The target is an HTH hxlR-type domain-containing protein from Lactobacillaceae.

Target sequence: MKKKRKGGTTMAFEPVDCWIDAGLDSLLGKWKIPVLIQLRATPVLRFSDLQRALPDVTKKMLTQTLRELAADDLVQRTVYPTVPPKVEYRLTAHGQELIPTLDALHAWGIQHRAHLQASGQRGAGAE

Starting nanobody, numbered sequentially along the chain: QVQLQESGGGSVQAGGSLKLSCAASGRLSDRYTLGWFRQAPGQDREFVATILTDGLAFYADSVKGRFTISRDNAKNTGYLQMNSLKPEDTAVYYCAAGPDVYDFDADDFDYWGQGTQVTVSS

Predicted starting complex, target first:
Amino acid sequence: MKKKRKGGTTMAFEPVDCWIDAGLDSLLGKWKIPVLIQLRATPVLRFSDLQRALPDVTKKMLTQTLRELAADDLVQRTVYPTVPPKVEYRLTAHGQELIPTLDALHAWGIQHRAHLQASGQRGAGAE
Amino acid sequence: QVQLQESGGGSVQAGGSLKLSCAASGRLSDRYTLGWFRQAPGQDREFVATILTDGLAFYADSVKGRFTISRDNAKNTGYLQMNSLKPEDTAVYYCAAGPDVYDFDADDFDYWGQGTQVTVSS
Repeated sequence: MKKKRKGGTTMAFEPVDCWIDAGLDSLLGKWKIPVLIQLRATPVLRFSDLQRALPDVTKKMLTQTLRELAADDLVQRTVYPTVPPKVEYRLTAHGQELIPTLDALHAWGIQHRAHLQASGQRGAGAE
Repeated sequence: QVQLQESGGGSVQAGGSLKLSCAASGRLSDRYTLGWFRQAPGQDREFVATILTDGLAFYADSVKGRFTISRDNAKNTGYLQMNSLKPEDTAVYYCAAGPDVYDFDADDFDYWGQGTQVTVSS
């Protein structure tokens, strides 16, 4: 049976829309997922706590990462009126909703790495 | 690279007023916090005041009600109005700047001025 819209100009395939890019735009960057994972493991962290947890991150990169995560409503910055003031970071409610997706990707990634190791020479030679 | 320069220090009698200025030589990001610290001889630097990019200000208890921090982002300048000065306010005052994502402890600011002396006589 043929797909027809008019006069036999039906396409042989139908392209699909992909919305994964919208989600990935919020997660792309070397440090975004690592920061989210730290806040999953420890619900409230300060800037210096994140630096210690992520020893290869520069202050500049961590600053940019936190600003981007806050702009996407994944991380919340709260200023407390102590003397001097204290700044804390936590996942937003929207950021918490992302965690099961990251957990699923993590679980698949473990299986994927094991699969590649089992095919070691073949995986290395596949280039 | 940003350089900060304080001005407006000097000597006053107790009860007097001074206004400190902090001029930046480079353009600070709109997302930098400005702060004032002070250091008396033999002591660690002490937090005095900070002002966030949105204008929200925080003060040490010892200066609350007497000092007012402000900023003029168009002029790239911060200010500290110090009223009702006391002899214990005598110190070198330092302007500091750092990204608003940091805490406000002395170790959390990237840029520092050279300091300006404030001396309050009884």

All structures and outcomes here are computed rather than measured, so every effect on binding is a prediction.

## Variant 1: CDR2 and CDR3

L56R+V101T+Y102Q scores above the starting sequence. In the binder's CDR3, T101 keeps valine's packing against target F47 and T63 and its backbone hydrogen bond to Y89, while adding a hydrogen bond to T63. Q102 still leans on target F47, but hydrogen-bonds to K59 where tyrosine only packed against it. In CDR2, L56 had no stable contact, and R56 sits near the like-charged target R77.

The new polar contacts plausibly help, though no single substitution can be credited. This variant becomes the parent sequence, and each later variant is built on the best so far.

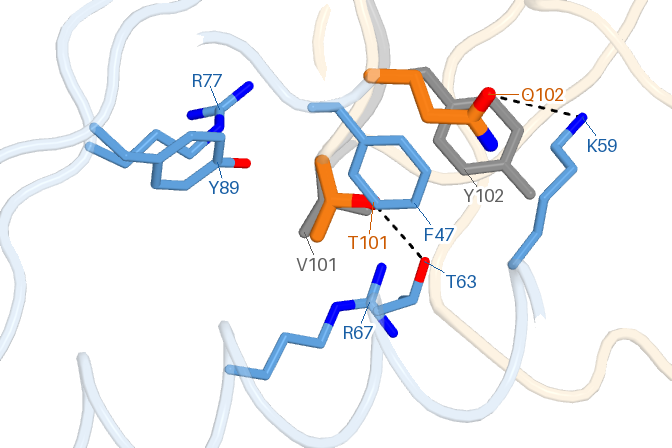
V101T and Y102Q with target F47, K59, T63 and Y89, showing old side chains in gray, new ones in orange and target residues in blue. In every panel, a dashed line is a polar contact in that particular model; the text follows the consensus of the predictions, so the two can differ.

## Variant 2: Position 58

F58V scores below the parent sequence. The CDR2 phenylalanine spans target V79, P81 and P85, whereas valine reaches only P85. Proline rings are good partners for a flat aromatic side chain, and valine is probably too short to cover this patch. F58 stays.

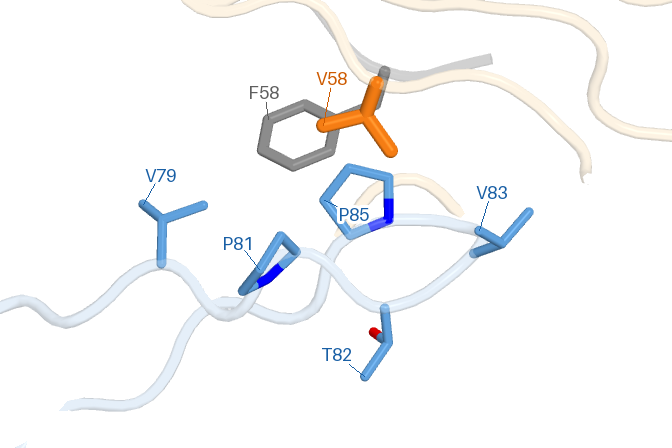
F58V beside target V79, P81 and P85.

## Variant 3: The later part of CDR3

With F104Q+D105Y+D110M, the design scores below the parent sequence. Binder F104 packed against target P85 and V87; glutamine keeps P85 and makes a backbone hydrogen bond there, but loses V87. Y105 rests on P84, which aspartate only grazed. M110 gives up the salt bridge to target K59. The lost nonpolar contact and charge pair may outweigh the gains, and none of the three is kept.

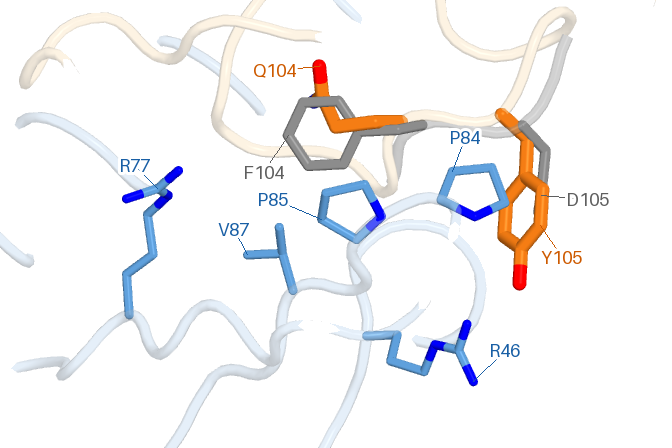
F104Q and D105Y near target P84, P85 and V87.

## Variant 4: Positions 99 and 103

P99D+D103G scores above the parent sequence and takes its place. Binder P99 only brushed target T63 and R67, while D99 packs against T63 and forms a salt bridge with R67. Around that arginine, binder S29 gains a hydrogen bond, R31 loses its backbone hydrogen bond and D100 loses its salt bridge. Binder T101 also drops its hydrogen bond to T63 and picks up L66.

G103 surrenders a salt bridge to target R46, packing on K86 and a hydrogen bond to the V87 backbone. The new charge pair may compensate, or glycine may let the loop settle more comfortably; this variant cannot separate the two.

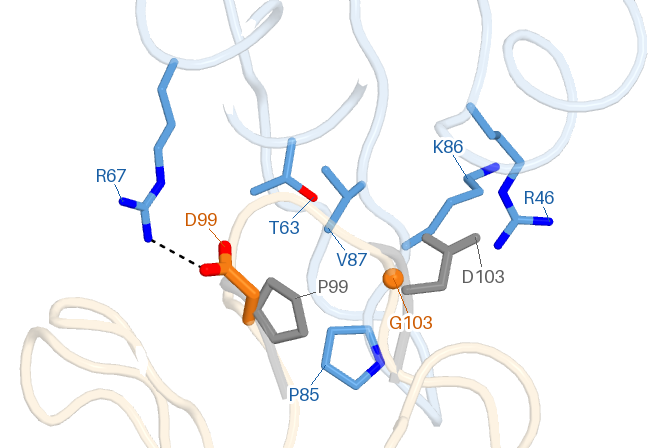
P99D and D103G with target R46, T63, R67, K86 and V87.

## Variant 5: Position 98

G98A scores far below the parent sequence and is dropped. Neither residue has a stable target contact. Elsewhere, binder S29 and D30 let go of target R67 as D100 pairs with it, which does not clearly explain so large a fall. Glycine allows backbone angles and tight spaces that alanine does not, so CDR3 may need it to hold its shape.

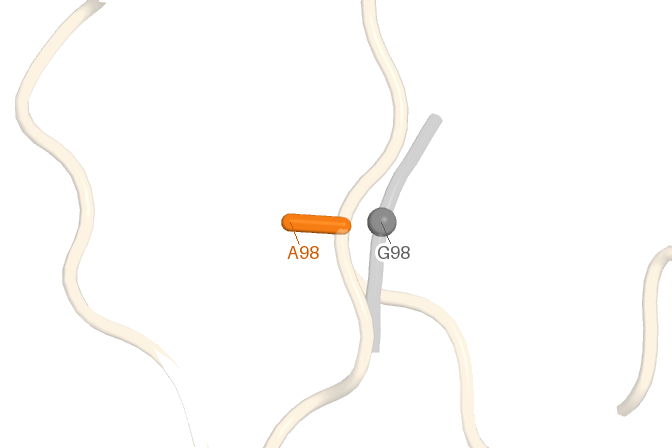
G98A in the binder's CDR3, with no target residue close enough to draw.

## Variant 6: Positions 30, 31 and 100

D30E+R31K+D100N scores far below the parent sequence. Each swap is conservative, yet E30 misses the salt bridge that D30 made with target R67. K31 packs against R67 much as arginine did. N100 keeps the backbone hydrogen bond to target R77 but no longer packs against it. Removing one negative charge and displacing another beside two target arginines is a plausible cost, and the set is discarded.

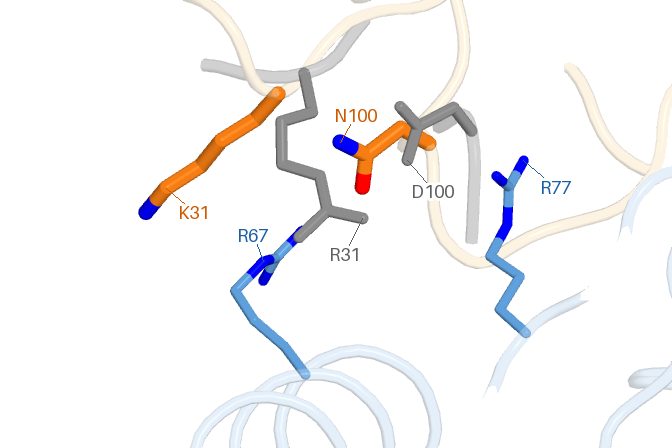
R31K and D100N beside target R67 and R77.

## Variant 7: Position 50

Alone, T50W scores far below the parent sequence. In CDR2, both threonine and tryptophan pack against target P85, so the extra bulk finds no new partner, and binder S29 and D30 lose hold of R67. The large ring may crowd its neighbors, although the contacts do not show this directly. T50 remains.

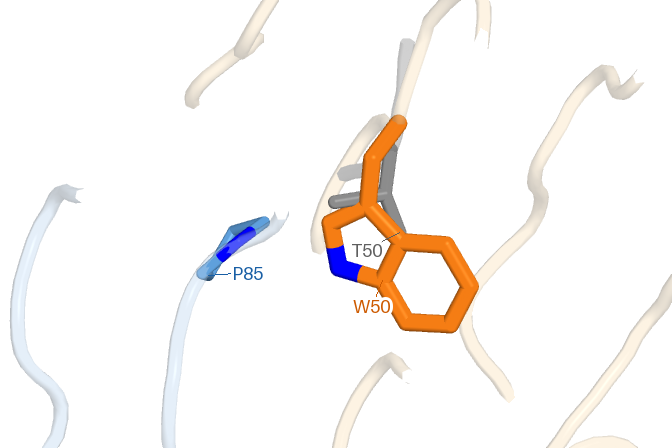
T50W next to target P85.

## Variant 8: Positions 98 and 102

The pair G98A+Q102K scores far below the parent sequence and is set aside. Binder Q102, which in the current parent sequence hydrogen-bonds to target T63, gives way to a lysine that keeps the F47 packing, loses that bond and lies against the positive K59. Repulsion is possible, but A98, again without a target contact, caused a large drop alone, so the lysine's share is unknown.

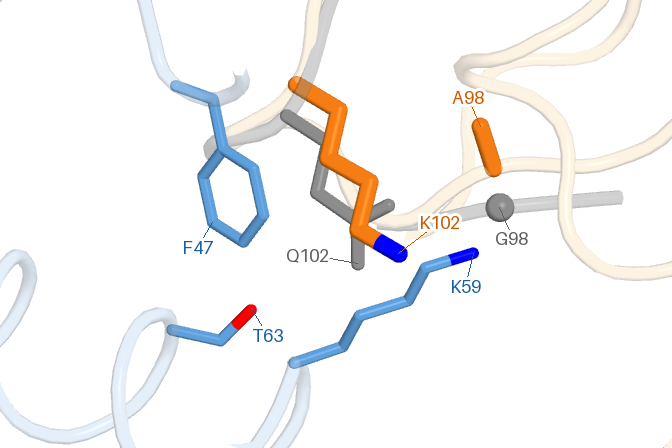
Q102K and G98A with target F47, K59 and T63.

## Variant 9: Positions 101 and 102

T101L+Q102W scores far below the parent sequence. L101 keeps target T63, L66 and the backbone hydrogen bond to Y89, but trades F47 for R67. W102 retains glutamine's contacts with target F47 and T63 and adds packing on K59. Binder S29 and D30 again release R67. With so much preserved locally, the cause is uncertain, though two larger side chains may overfill the site. Neither is kept.

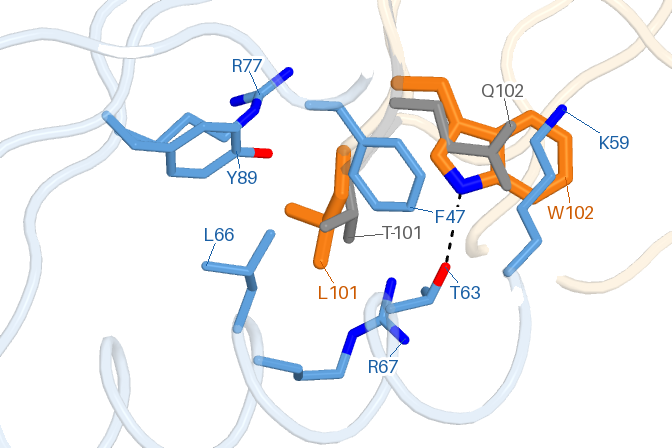
T101L and Q102W among target F47, K59, T63, L66, R67 and Y89.

## Variant 10: Positions 29 and 30

S29W+D30E scores below the parent sequence, which stays unchanged. In CDR1, serine's hydrogen bond and aspartate's salt bridge to target R67 both vanish, and neither replacement finds a stable contact. Binder T101 also slips off target F47 and L66. Glutamate keeps the charge, so reach and placement may matter here.

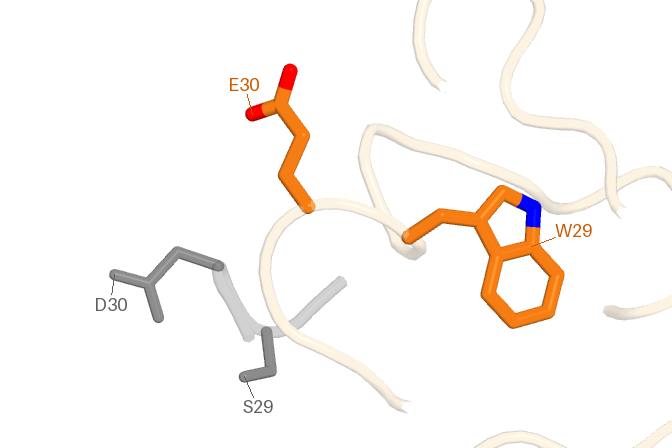
S29W and D30E, with the old binder laid onto the new pose and no target residue close enough to draw.

## Variant 11: Positions 58, 99 and 101

F58D+D99A+T101E scores far below the parent sequence and is rejected. The binder shifts on the target. D58 keeps P85 but loses P81, and A99 gives up the R67 salt bridge and most of its contact with T63. E101 makes its own bridge to R67 but leaves target F47 and L66. Putting charges into two largely nonpolar contacts probably costs more than the replacement bridge returns.

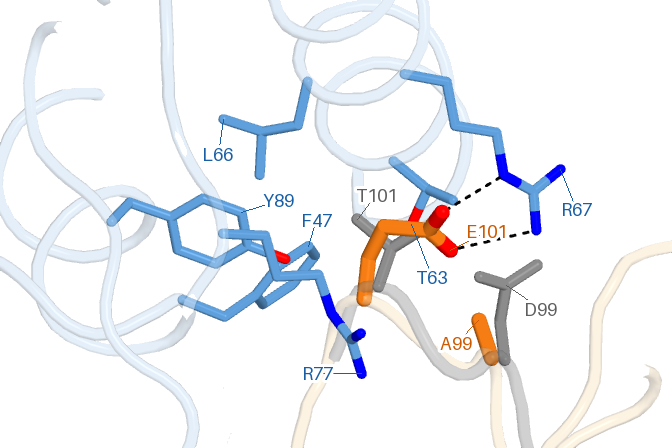
T101E and D99A near target F47, T63, L66 and R67.

## Variant 12: Position 31

Reversing a CDR1 charge with R31E scores below the parent sequence. Binder R31 packed against target R67 and sat near R77, both like charges; E31 keeps the packing and forms a salt bridge with R67. However, binder S29 and D30 lose their bonds to that arginine, and T101 leaves target F47. The glutamate may simply displace existing partners, so R31 is retained.

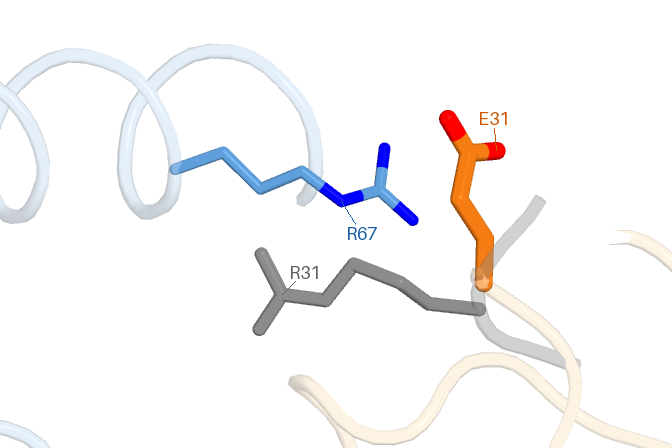
R31E beside target R67.

## Variant 13: Positions 29 and 110

S29A+D110R scores far below the parent sequence and goes no further. A29 lacks the hydroxyl that bonded to target R67, and binder D30 loses its bridge there too. R110 cannot replace aspartate's salt bridge to target K59, and binder D107 loses a backbone hydrogen bond to that lysine. Both losing variants that alter D110 break this charge pair, suggesting that it matters, though neither isolates it.

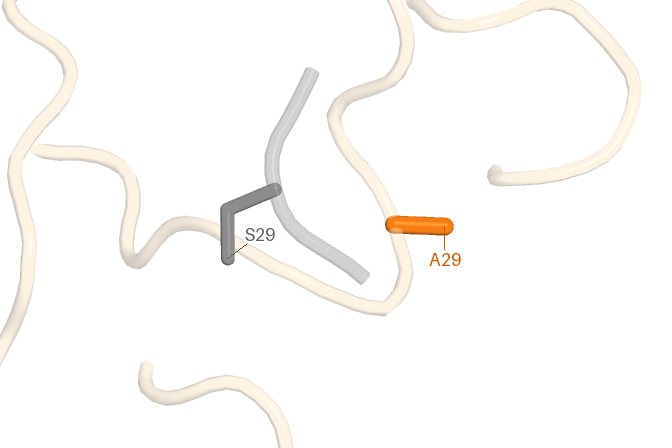
S29A, with the old binder laid onto the new pose and no target residue close enough to draw.

## Variant 14: Positions 58 and 100

With F58L+D100I, the design scores far below the parent sequence, so both are dropped. L58 still packs against target P81 and P85, and I100 retains the packing and backbone hydrogen bond at R77. Binder S29 and D30 detach from R67. The nearly unchanged local contacts explain little, but the lost negative charge near the target's arginines and the lost aromatic ring are both candidates.

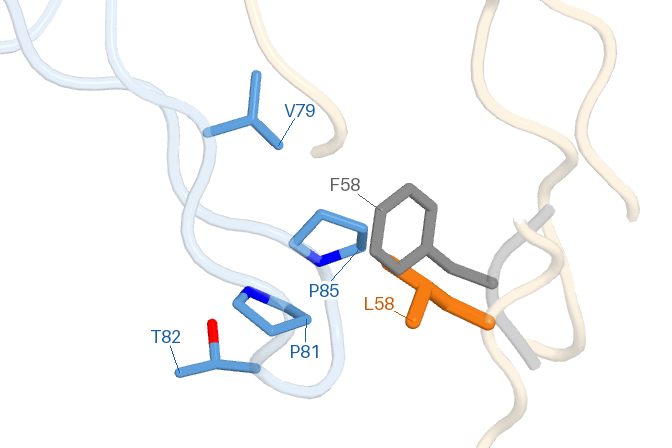
F58L beside target V79, P81 and P85.

## Variant 15: Positions 29 and 30

S29Y+D30N scores below the parent sequence and is not kept. Neither new residue holds target R67, so serine's hydrogen bond and aspartate's salt bridge go unreplaced. Tyrosine may be too long to put its hydroxyl where serine's was, and asparagine lacks the charge.

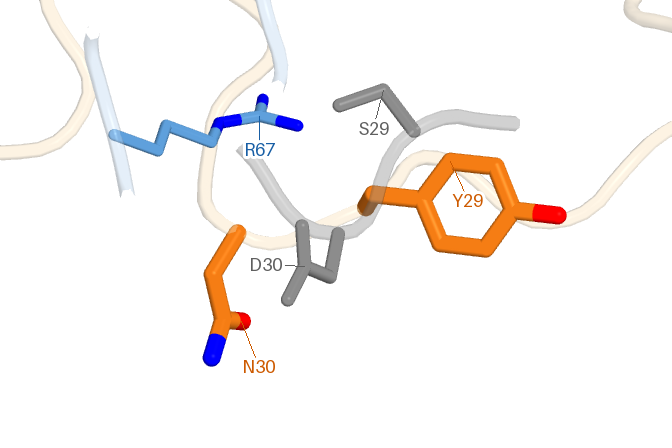
S29Y and D30N near target R67.

## Variant 16: Position 59

Y59F scores about level with the parent sequence. Either ring at this CDR2 position only skims target V83, so the hydroxyl appears to contribute little. The tyrosine stays.

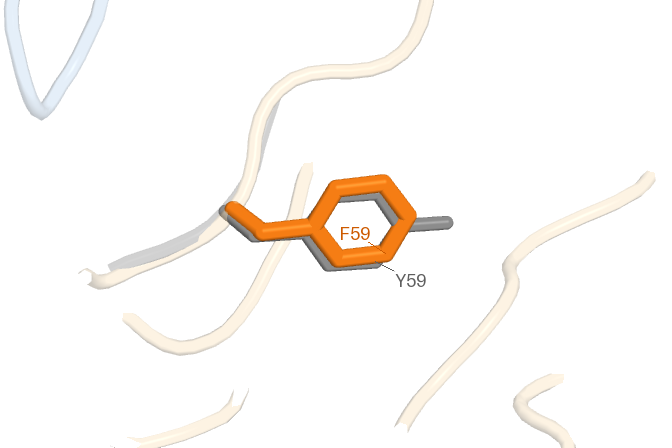
Y59F in the binder's CDR2, with no target residue close enough to draw.

## Variant 17: Position 109

F109I scores above the parent sequence and is carried forward. Neither residue contacts the target stably, so the effect is presumably indirect, perhaps through how CDR3 sits. Binder D100 gains a salt bridge to target R67, T101 packs against R67, and F104 forms a backbone hydrogen bond with P85. Binder S29 and D30 lose their R67 contacts here too, so that loss alone cannot account for the earlier declines.

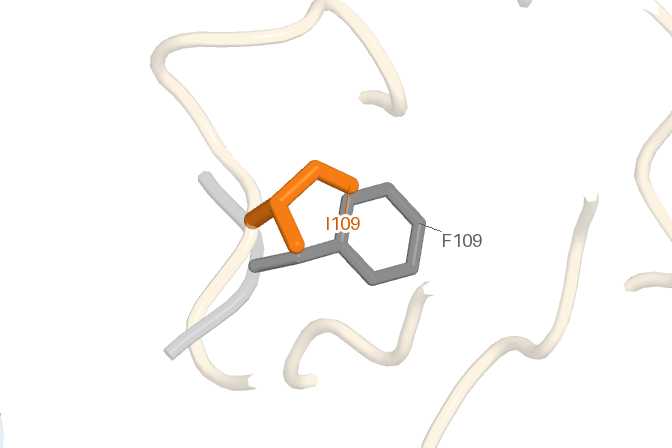
F109I in the binder's CDR3, with no target residue close enough to draw.

## What this target asks of a binder

The best design is variant 17, carrying L56R+P99D+V101T+Y102Q+D103G+F109I. It scores far above the starting sequence, and its predicted interface is moderately confident.

Final sequence: QVQLQESGGGSVQAGGSLKLSCAASGRLSDRYTLGWFRQAPGQDREFVATILTDGRAFYADSVKGRFTISRDNAKNTGYLQMNSLKPEDTAVYYCAAGDDTQGFDADDIDYWGQGTQVTVSS

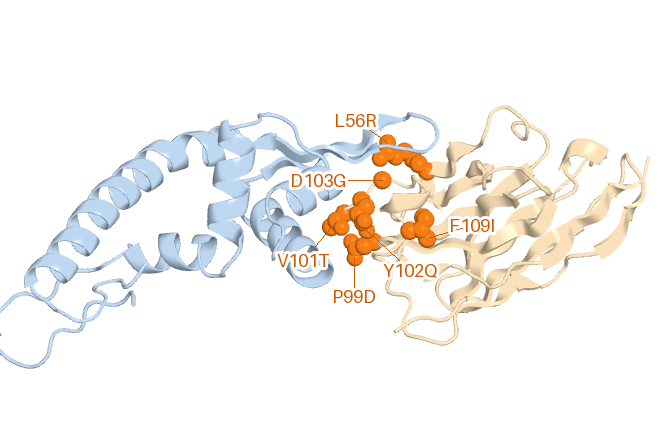
The final complex, with the target in pale blue, the binder in pale orange and side chains that differ from the start as orange spheres.

The predictions favor acidic CDR3 residues facing the target's positive charges: binder D99 and D100 at R67, and D110 at K59. Between them, the favored designs put a compact T101 against target F47 and T63, with its backbone bonded to Y89, and a neutral, polar Q102 against F47 and K59. Most evidence for these choices comes from combined substitutions.

The target's stretch from V79 to P85 calls for mostly nonpolar packing. Binder F58 covers P81 and P85, the small T50 and aromatic F104 meet P85, framework F47 meets V83 and P84, and L52 and R56 rest on V79. Away from direct contact, the predictions favor glycine at binder position 98 and isoleucine over phenylalanine at 109.

They argue against shrinking F58, adding bulk at 50 or at 101 and 102 together, and stripping the CDR3 aspartates that face R67 and K59. An extra salt bridge is no guarantee either: R31E makes one and still lowers predicted binding.